Q: How does a small protein grip a surface where greasy leucine and aromatic side chains lie among charged ones? That is the problem posed by this site on NudJ, a phosphatase from Pseudomonadota.

Target: MSPANAAVHTTVATVVERDGKVLMVEERATEPDASTTVWNQPAGHWESGESLIAAAQRETLEETGWQVEITYLLGIYTFVAPNGDSYCRVCFAAKPIQQLSSRLDPDILRADWLDPRSVLQQPDCWRSHLVGRAIKDYLDGKRYPLEIVQEDPMLSPFNYSV

Starting binder, 89 residues: MTQRERDEAARRRLEFLLAWARLALRRARRLAAAGPGNWSEEDRRFLRRRRRAVERLVGEPAPPELSTKEVLEQFIARLERELAEVNRR

Predicted structure:
């Protein structure tokens, strides 16, 4: 694939913490072996017409059924995929409010609360190195004020007041 | 938990789901107006994902004859009725 055809993607991801555990999803690996499964944070593409915070709330709801409150920015991570596409992953921290459905998207095999240290010990299970990087940064206490994420005022997050 | 606390939790849940659904409907309406011949693969994925998300939240498949726009419209109407009921308490 030529560099002229490489795409740029913005994604959101959420480290959702409850009682010392983090919410993880198990999803099917894409390549090279679609029969294997991998762990990820709830994550997905930023879509036109939504704020980054709303995207993070939306992806967490759609993949795990959880309503969450976004609490701080954990980090912004870039990655060039093997196909040449560039990714900018905006990762937030969040607190769970309530699980609104226990039914999962067909693309998500499992959603569960896992010990973050156990996840760090199993890098062969990660969708990408960014899975572990986010957990390590979370455990190291990295946090940036949510106010640094300055959104277009025409883009409203979901109702996230406590 | 008191009834007041249960009502406040229900209101927050309903308002959150309404915000999610209304944002989805805005895009679904634009796509319906454009017509299927003008949809990208990304548009088709959006419509499929939003329909499936409503089905999971409701707990049952939507009628297959309804478009995603119509599924979202019915879901919003249901949420609005539930919110009005909570607000009357």
């Amino acid at each position: 694939m030529s560099p002229a055809n490489a795409a740029v993607h913005t994604t959101v991801a959420t480290v959702v913490e409850r009682d010392g555990k983090v919410l993880m999803v198990e999803e099917r690996a894409t390549e090279p072996d679609a029969s294997t499964t991998v762990w990820n944070q709830p994550a997905g593409h930023w879509e036109s017409g939504e704020s980054l915070i709303a995207a993070a709330q939306r992806e967490t709801l759609e993949e795990t059924g959880w309503q969450v409150e976004i609490t701080y920015l954990l980090g912004i991570y870039t990655f060039v995929a093997p196909n040449g596409d560039s990714y900018c992953r905006v990762c937030f921290a969040a607190k769970p409010i309530q699980q609104l459905s226990s039914r999962l998207d067909p693309d998500i095999l499992r959603a569960d609360w896992l010990d973050p240290r156990s996840v760090l010990q199993q890098p062969d299970c990660w969708r990408s190195h960014l899975v572990g990087r986010a957990i390590k940064d979370y455990l190291d206490g990295k946090r940036y004020p949510l106010e640094i994420v300055q959104e277009d005022p025409m883009l409203s997050p979901f109702n996230y007041s406590v | 938990m008191t009834q007041r606390e249960r009502d406040e939790a229900a209101r927050r849940r309903l308002e959150f789901l309404l915000a999610w659904a209304r944002l989805a409907l805005r895009r679904a309406r634009r796509l319906a107006a454009a017509g299927p011949g003008n949809w990208s693969e990304e548009d088709r994925r959006f419509l499929r994902r939003r329909r499936r998300a409503v089905e999971r939240l409701v707990g049952e498949p939507a009628p297959p004859e309804l478009s995603t726009k119509e599924v979202l419209e019915q879901f919003i109407a249901r949420l609005e009725r539930e919110l009005a009921e909570v607000n009357r308490r």

A: It has to cover the nonpolar patches while giving nearby polar groups suitable partners. All structures and binding outcomes here are computer predictions, not measurements. Each design mutates the template, meaning the best binder so far.

Q: The binder's Trp20, in helix 1, lies against target Arg58, Leu61 and Phe158 and hydrogen-bonds to Glu62. Its Arg56, in helix 2, bonds to the target's backbone and pairs with Asp105. Does p.Trp20Ser/p.Arg56Tyr send binding up, down or nowhere?

A: Far down, in the prediction, with no reliable placement. Losing a large ring and a charged anchor together probably removes too much.

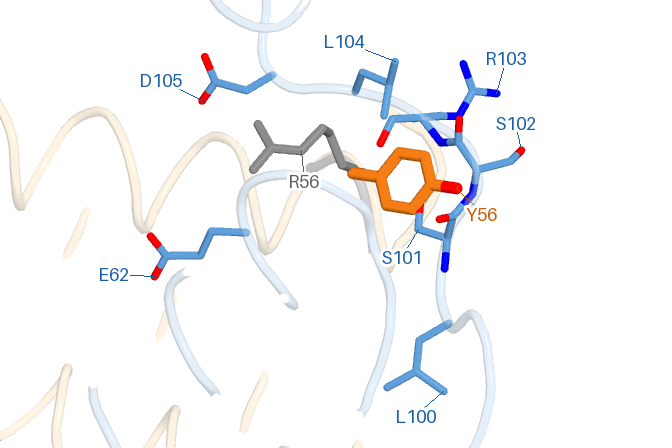
Mutation p.Arg56Tyr overlaid on the template's pose near target Glu62 and Asp105, with the old side chain gray, the new orange and target residues blue. Each close-up shows one of several predicted models, with close polar atoms joined by dashes; only those that persist from model to model count as bonds in the text.

Q: Arg12 in helix 1 grazes target Gln67 and Ser161, while Arg52 in helix 2 rests on target Pro106. Does p.Arg12Ile/p.Arg52Ala outperform the template?

A: No, they are predicted to perform alike, so the template stays. Ile12 brushes target Gln67 and Ala52 has no lasting contact, suggesting that both arginines are peripheral.

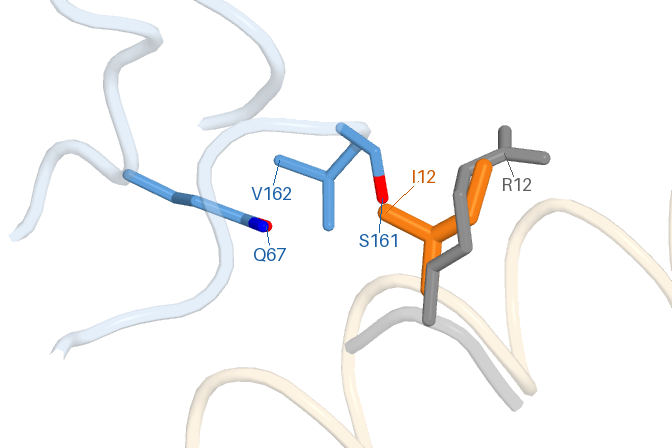
Mutation p.Arg12Ile beside target Gln67 and Ser161.

Q: Glu15 in helix 1 has no stable partner. Arg49 in helix 2 forms salt bridges with target Glu59 and Glu62, close to the like-charged Arg58. Is p.Glu15Lys/p.Arg49Asp worth pursuing?

A: No, modelled binding is worse. Neither new residue holds a contact, and the target's glutamates may repel the aspartate.

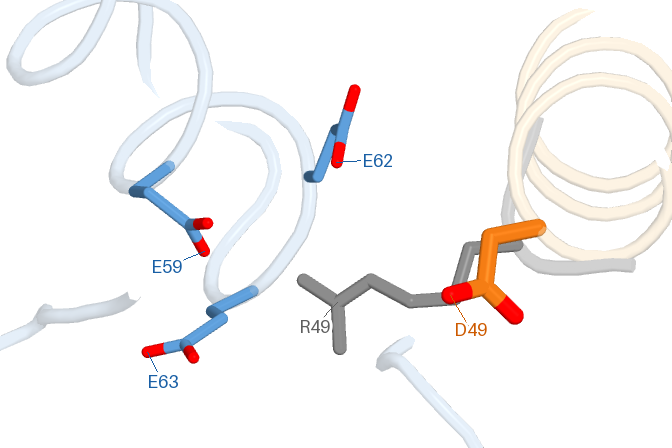
Mutation p.Arg49Asp near target Glu59, Glu62 and Glu63.

Q: Arg13 in helix 1 leans on target Leu100, and Glu15 is unengaged. Is p.Arg13Lys/p.Glu15Arg a stronger binder or a weaker one?

A: Neither; it is predicted to be equivalent and is not kept. Lys13 still meets target Leu100, plausibly through a similar hydrocarbon stem, and Arg15 finds no partner.

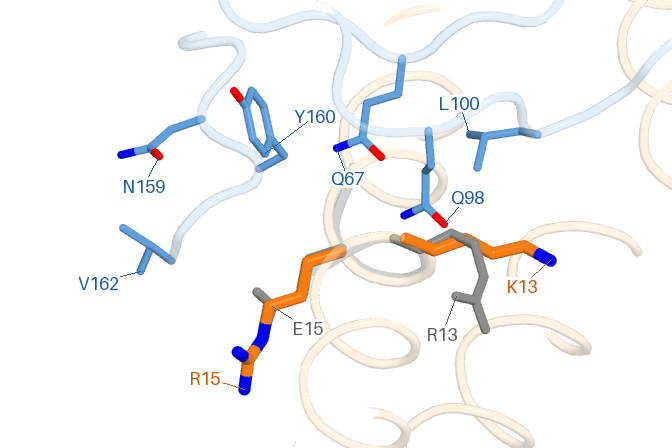
Mutations p.Arg13Lys/p.Glu15Arg near target Gln67, Gln98 and Leu100.

Q: Phe16 in helix 1 nestles among target Gln57, Leu61, Gln67, Leu100 and Phe158. The binder's loop residue Gly59 skims target Arg103. Up, down or flat for p.Phe16Gln/p.Gly59Trp?

A: Computed binding goes sharply down, and no dependable pose emerges. Losing the well-surrounded ring is a likely cause, though tryptophan could also strain the loop.

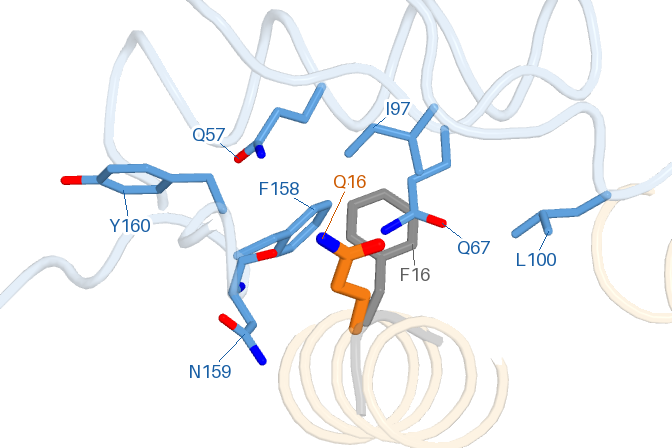
Mutation p.Phe16Gln overlaid on the template's pose near target Gln57, Leu100 and Phe158.

Q: In helix 1, Ala19 touches target Phe158 and Arg27 pairs with target Glu47. Does p.Ala19His/p.Arg27Gly beat the template?

A: No, it is predicted to underperform. His19 still touches target Phe158, but the salt bridge disappears and binder Phe46 now meets target Glu47. Glycine may also loosen the helix.

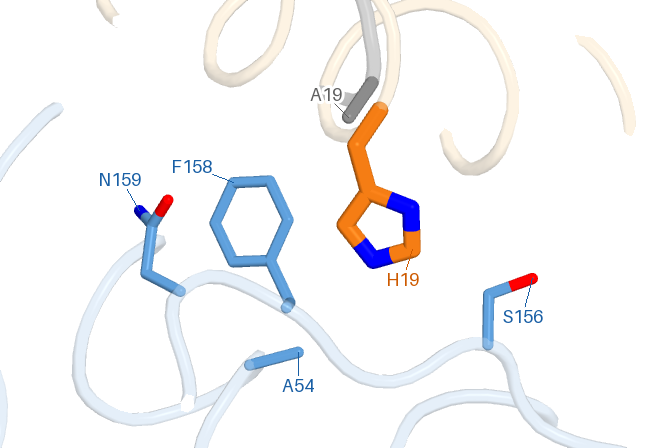
Mutation p.Ala19His beside target Phe158.

Q: Arg56 grips the target's backbone and its Arg103 to Asp105 stretch, while neighboring Leu57 touches target Leu100. Is p.Arg56Tyr/p.Leu57Ile worth pursuing?

A: No, it is expected to bind worse. The binder shifts, placing Tyr56 along target Leu104 to Pro106 and Ile57 on target Leu104. Tyrosine seems a poor substitute for arginine's charge and hydrogen bonds.

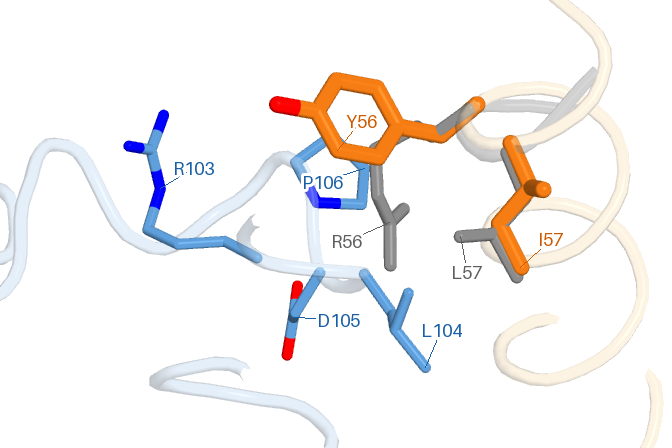
Mutations p.Arg56Tyr/p.Leu57Ile near target Leu104, Asp105 and Pro106, with the old binder laid onto the new pose.

Q: Arg50 in helix 2 bridges target Glu47 and Glu62, despite the target's nearby Arg58, and Arg52 rests on target Pro106. Stronger or weaker with p.Arg50Asn/p.Arg52Gln?

A: Much weaker, by prediction, with no settled pose. Since an earlier design tolerates alanine at 52, the loss of Arg50's salt bridges is the likelier cause.

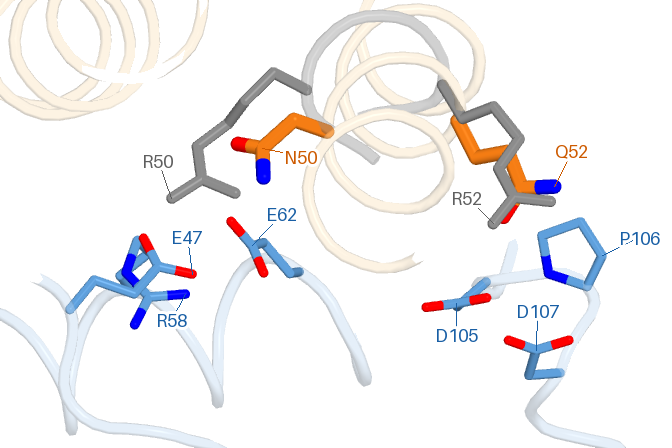
Mutations p.Arg50Asn/p.Arg52Gln near target Glu47, Glu62 and Pro106.

Q: Which way does binding move with p.Arg52Leu/p.Arg56Gln, which replaces the arginines touching target Pro106 and Asp105?

A: Down, in the model. Leu52 makes no lasting contact, and Gln56 hydrogen-bonds to target Ser102 and the Arg103 backbone. Binder Arg49 leaves its glutamates for target Asp105 and Asp107. Neutral glutamine apparently cannot fully replace the charged anchor.

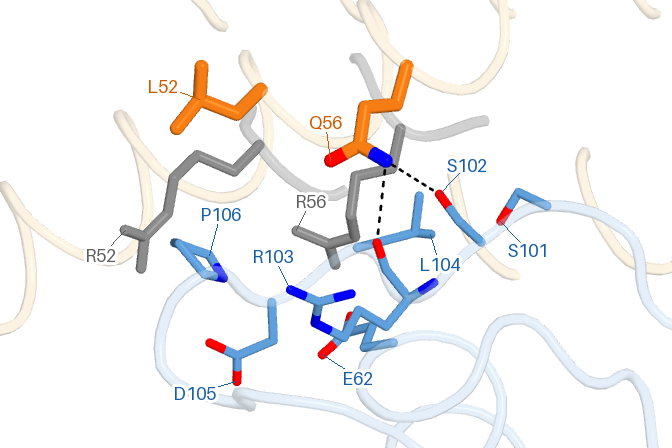
Mutations p.Arg52Leu/p.Arg56Gln near target Ser102, Arg103 and Pro106.

Q: Phe16 sits among target Leu61, Leu100, Phe158 and their polar neighbors, and Arg49 pairs with target Glu59 and Glu62. Does p.Phe16Tyr/p.Arg49Lys outperform the template?

A: Yes, it is predicted to, and it becomes the template. Tyr16 touches target Gln57, Gln67, Tyr160 and Val162 and hydrogen-bonds to the Val68 backbone. Binder Ala19 and Trp20 also reach target Tyr160, while Lys49 has no steady partner. The added hydroxyl may fix the ring in place, although neither mutation is tested alone.

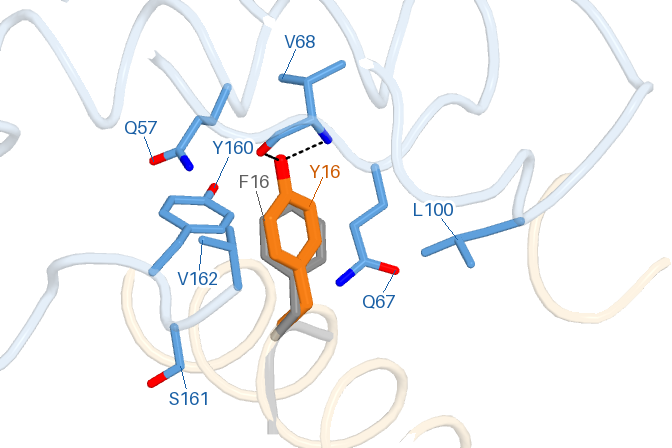
Mutation p.Phe16Tyr near target Gln67, Val68 and Tyr160.

Q: Trp20 now covers target Arg58, Leu61 and Tyr160 and bonds to Glu62. Arg26, also in helix 1, lies on target Phe158. Is p.Trp20Gln/p.Arg26Trp worth pursuing?

A: No, predicted binding is far worse, and the placement is uncertain. Glutamine can donate a hydrogen bond but lacks a broad ring face, which may explain the drop; bulk at 26 could contribute.

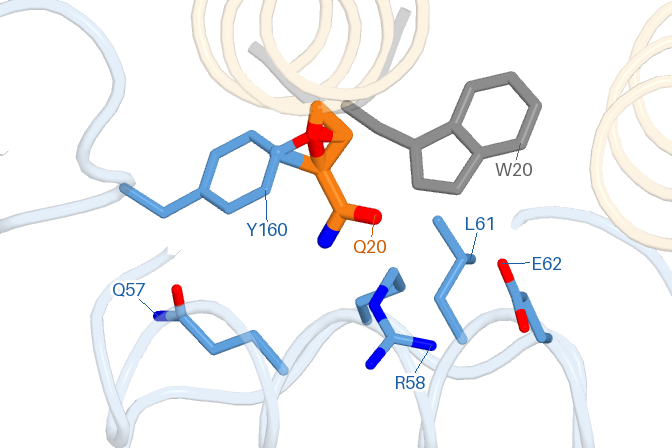
Mutation p.Trp20Gln near target Arg58, Leu61 and Glu62.

Q: Does p.Trp20Tyr/p.Ser40Thr, changing that same tryptophan and a loop serine with no target contact, make a stronger or a weaker binder?

A: A stronger one, as modelled, and both mutations pass into the template. Tyr20 keeps the packing and the hydrogen bond to target Glu62, and now also lies against that glutamate. Binder Arg50 gains contact with target Arg58. Thr40 stays off the interface, so a better-fitting ring is the probable, though unproven, explanation.

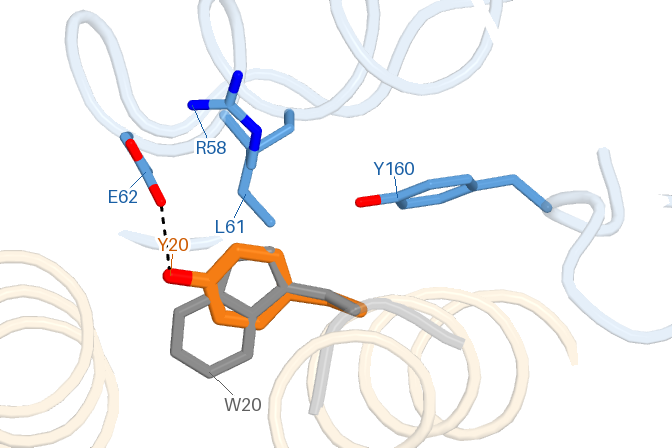
Mutation p.Trp20Tyr among target Arg58, Leu61, Glu62 and Tyr160.

Q: Tyr16 bonds to the target's Val68 backbone and Tyr20 to its Glu62, and both touch its Tyr160. Up, down or flat for p.Tyr16His/p.Tyr20Phe?

A: Steeply down, in the prediction. His16 keeps only target Gln67, and Phe20 only target Arg58 and Leu61. The hydrogen bonds vanish, suggesting that rings alone fall short of what the tyrosines offer.

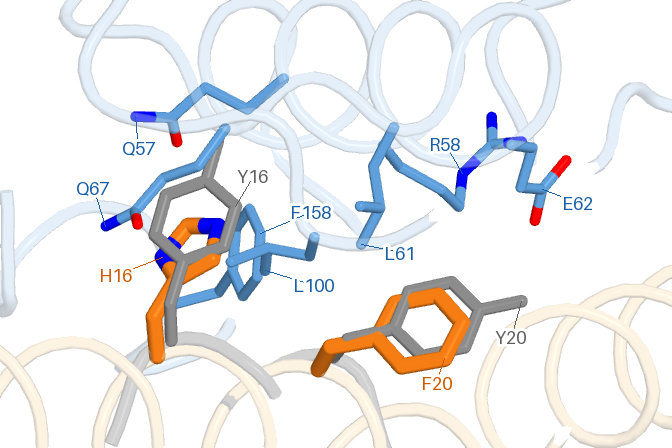
Mutations p.Tyr16His/p.Tyr20Phe near target Leu61, Glu62 and Gln67.

Q: Arg13 leans on target Leu100, and Arg27 now only grazes target Glu47 and Ser48. Does p.Arg13Phe/p.Arg27Ala outperform the template?

A: No, it is predicted to fall far short. Phe13 still meets target Leu100 and Ala27 has no partner. Binder Tyr16 loses its backbone bond and Tyr20 loses target Tyr160, so the new ring may disturb its neighbors.

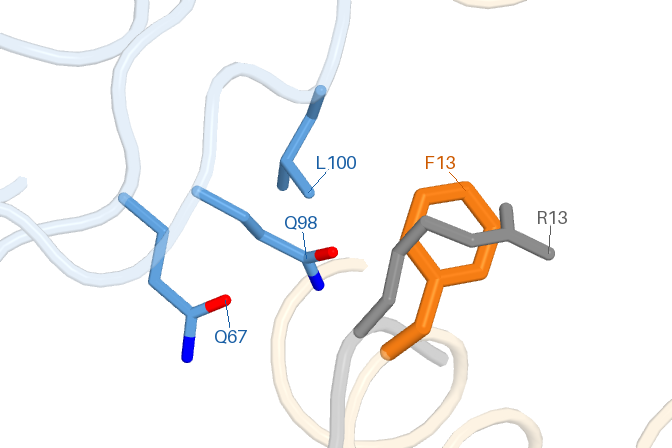
Mutation p.Arg13Phe near target Gln67, Gln98 and Leu100.

Q: Is p.Tyr20Pro/p.Arg27Phe worth pursuing? It replaces the ring over target Leu61 and Glu62, and the arginine skimming target Glu47.

A: No, computed binding is much worse. Pro20 touches only target Arg58, Phe27 meets target Ser48, and binder Leu23 and Arg26 lose target Phe158. Proline removes the ring and its hydroxyl and probably distorts helix 1.

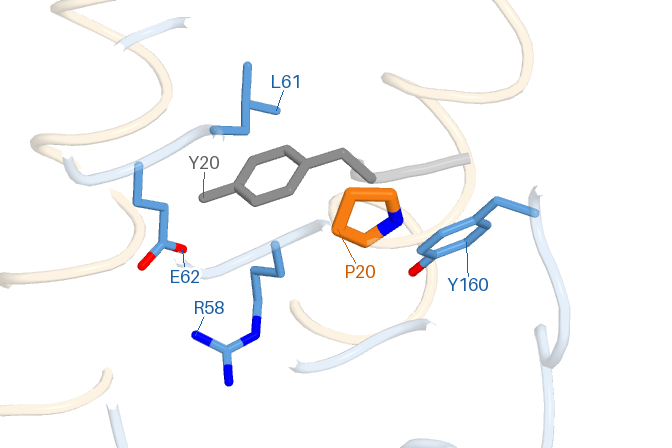
Mutation p.Tyr20Pro near target Arg58, Leu61 and Glu62.

Q: Tyr16 touches target Gln67, Val68 and Tyr160, while Arg50 bridges target Glu47 and Glu62. Stronger or weaker with p.Tyr16Gln/p.Arg50Phe?

A: Far weaker, in the model, with no trustworthy pose. An aromatic anchor and a charged one go together, and either loss could be responsible.

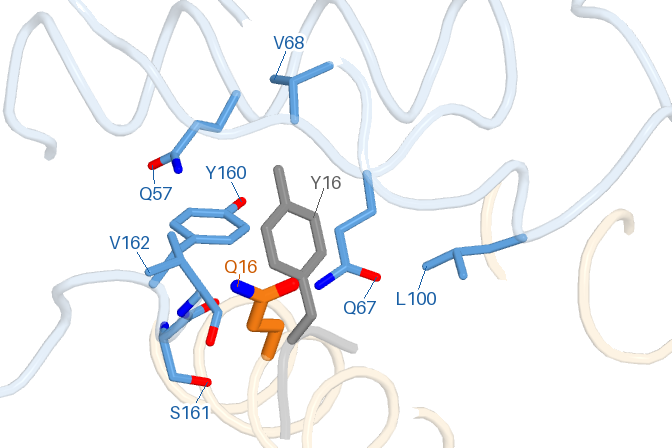
Mutation p.Tyr16Gln overlaid on the template's pose near target Gln67, Val68 and Tyr160.

Q: Which way does p.Arg13Tyr/p.Tyr16Thr move binding, given that the old residues meet target Leu100 and the Val68 backbone, respectively?

A: Predicted binding goes far down, and the binder finds no convincing position. Threonine is probably too short to span the gap that tyrosine fills, and a ring at 13 may add to the trouble.

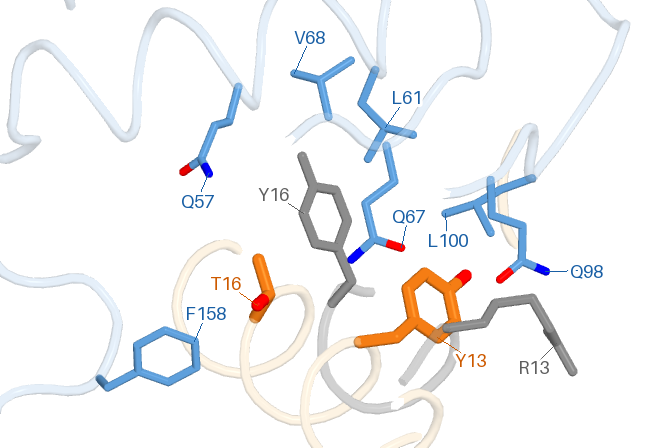
Mutations p.Arg13Tyr/p.Tyr16Thr near target Gln67, Val68 and Leu100.

Q: In helix 2, Phe46 just brushes target Glu47, and Leu57 just brushes target Leu61 and Ser101. Does p.Phe46Tyr/p.Leu57Phe outperform the template?

A: No, it is predicted to underperform badly. Both new rings settle against those same partners, yet binder Ala19 and Tyr20 lose target Tyr160, and Arg26 loses target Phe158. Extra bulk may unseat helix 1, though the contacts don't establish this.

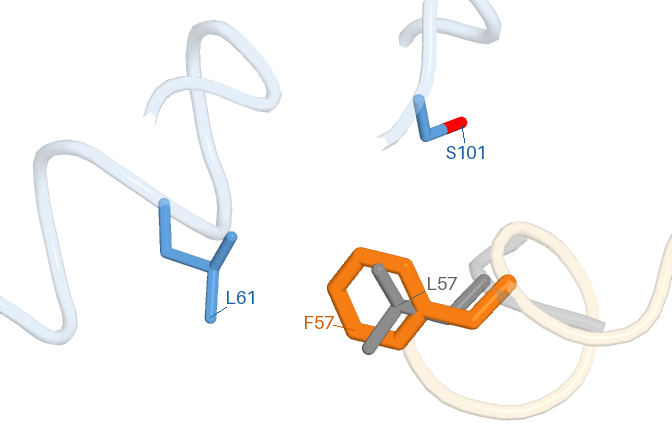
Mutation p.Leu57Phe beside target Leu61 and Ser101.

Q: Which design comes out best overall?

A: The one carrying p.Phe16Tyr/p.Trp20Tyr/p.Ser40Thr/p.Arg49Lys. It is predicted to bind far better than the starting binder, with a confidently modelled interface.

Its sequence: MTQRERDEAARRRLEYLLAYARLALRRARRLAAAGPGNWTEEDRRFLRKRRRAVERLVGEPAPPELSTKEVLEQFIARLERELAEVNRR

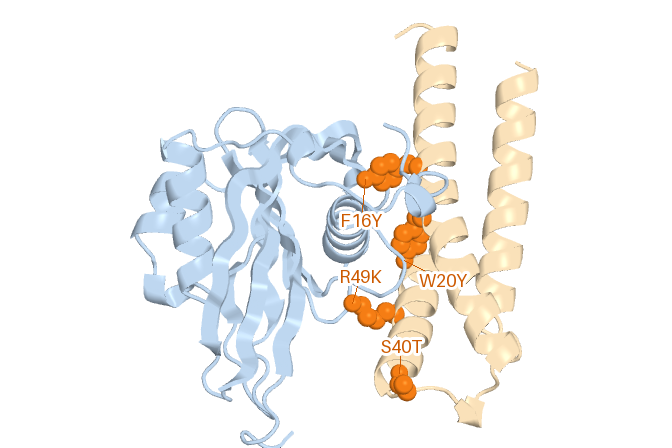
The whole final complex, with the target pale blue, the binder pale orange and side chains that differ from the start as orange spheres.

Q: What does this target want from a binder?

A: The predictions favor tyrosines at binder positions 16 and 20. Their rings meet target Tyr160, while they hydrogen-bond to the target's Val68 backbone and Glu62, respectively. Around them, binder Arg13 and Leu17 cover target Leu100, and Leu23 and Arg26 cover target Phe158. Helix 2 is best with arginine at 50, for target Glu47 and Glu62, and at 56, for the target's backbone and Asp105. Binder positions 12, 15 and 52 look tolerant, and 49 needs no salt bridge.

Because the mutations come in pairs, individual blame is an inference. Still, the predictions argue against small or nonaromatic residues at 16 and 20, neutral ones at 50 and 56, an acid at 49, rings at 13 or 57, and proline or glycine within helix 1.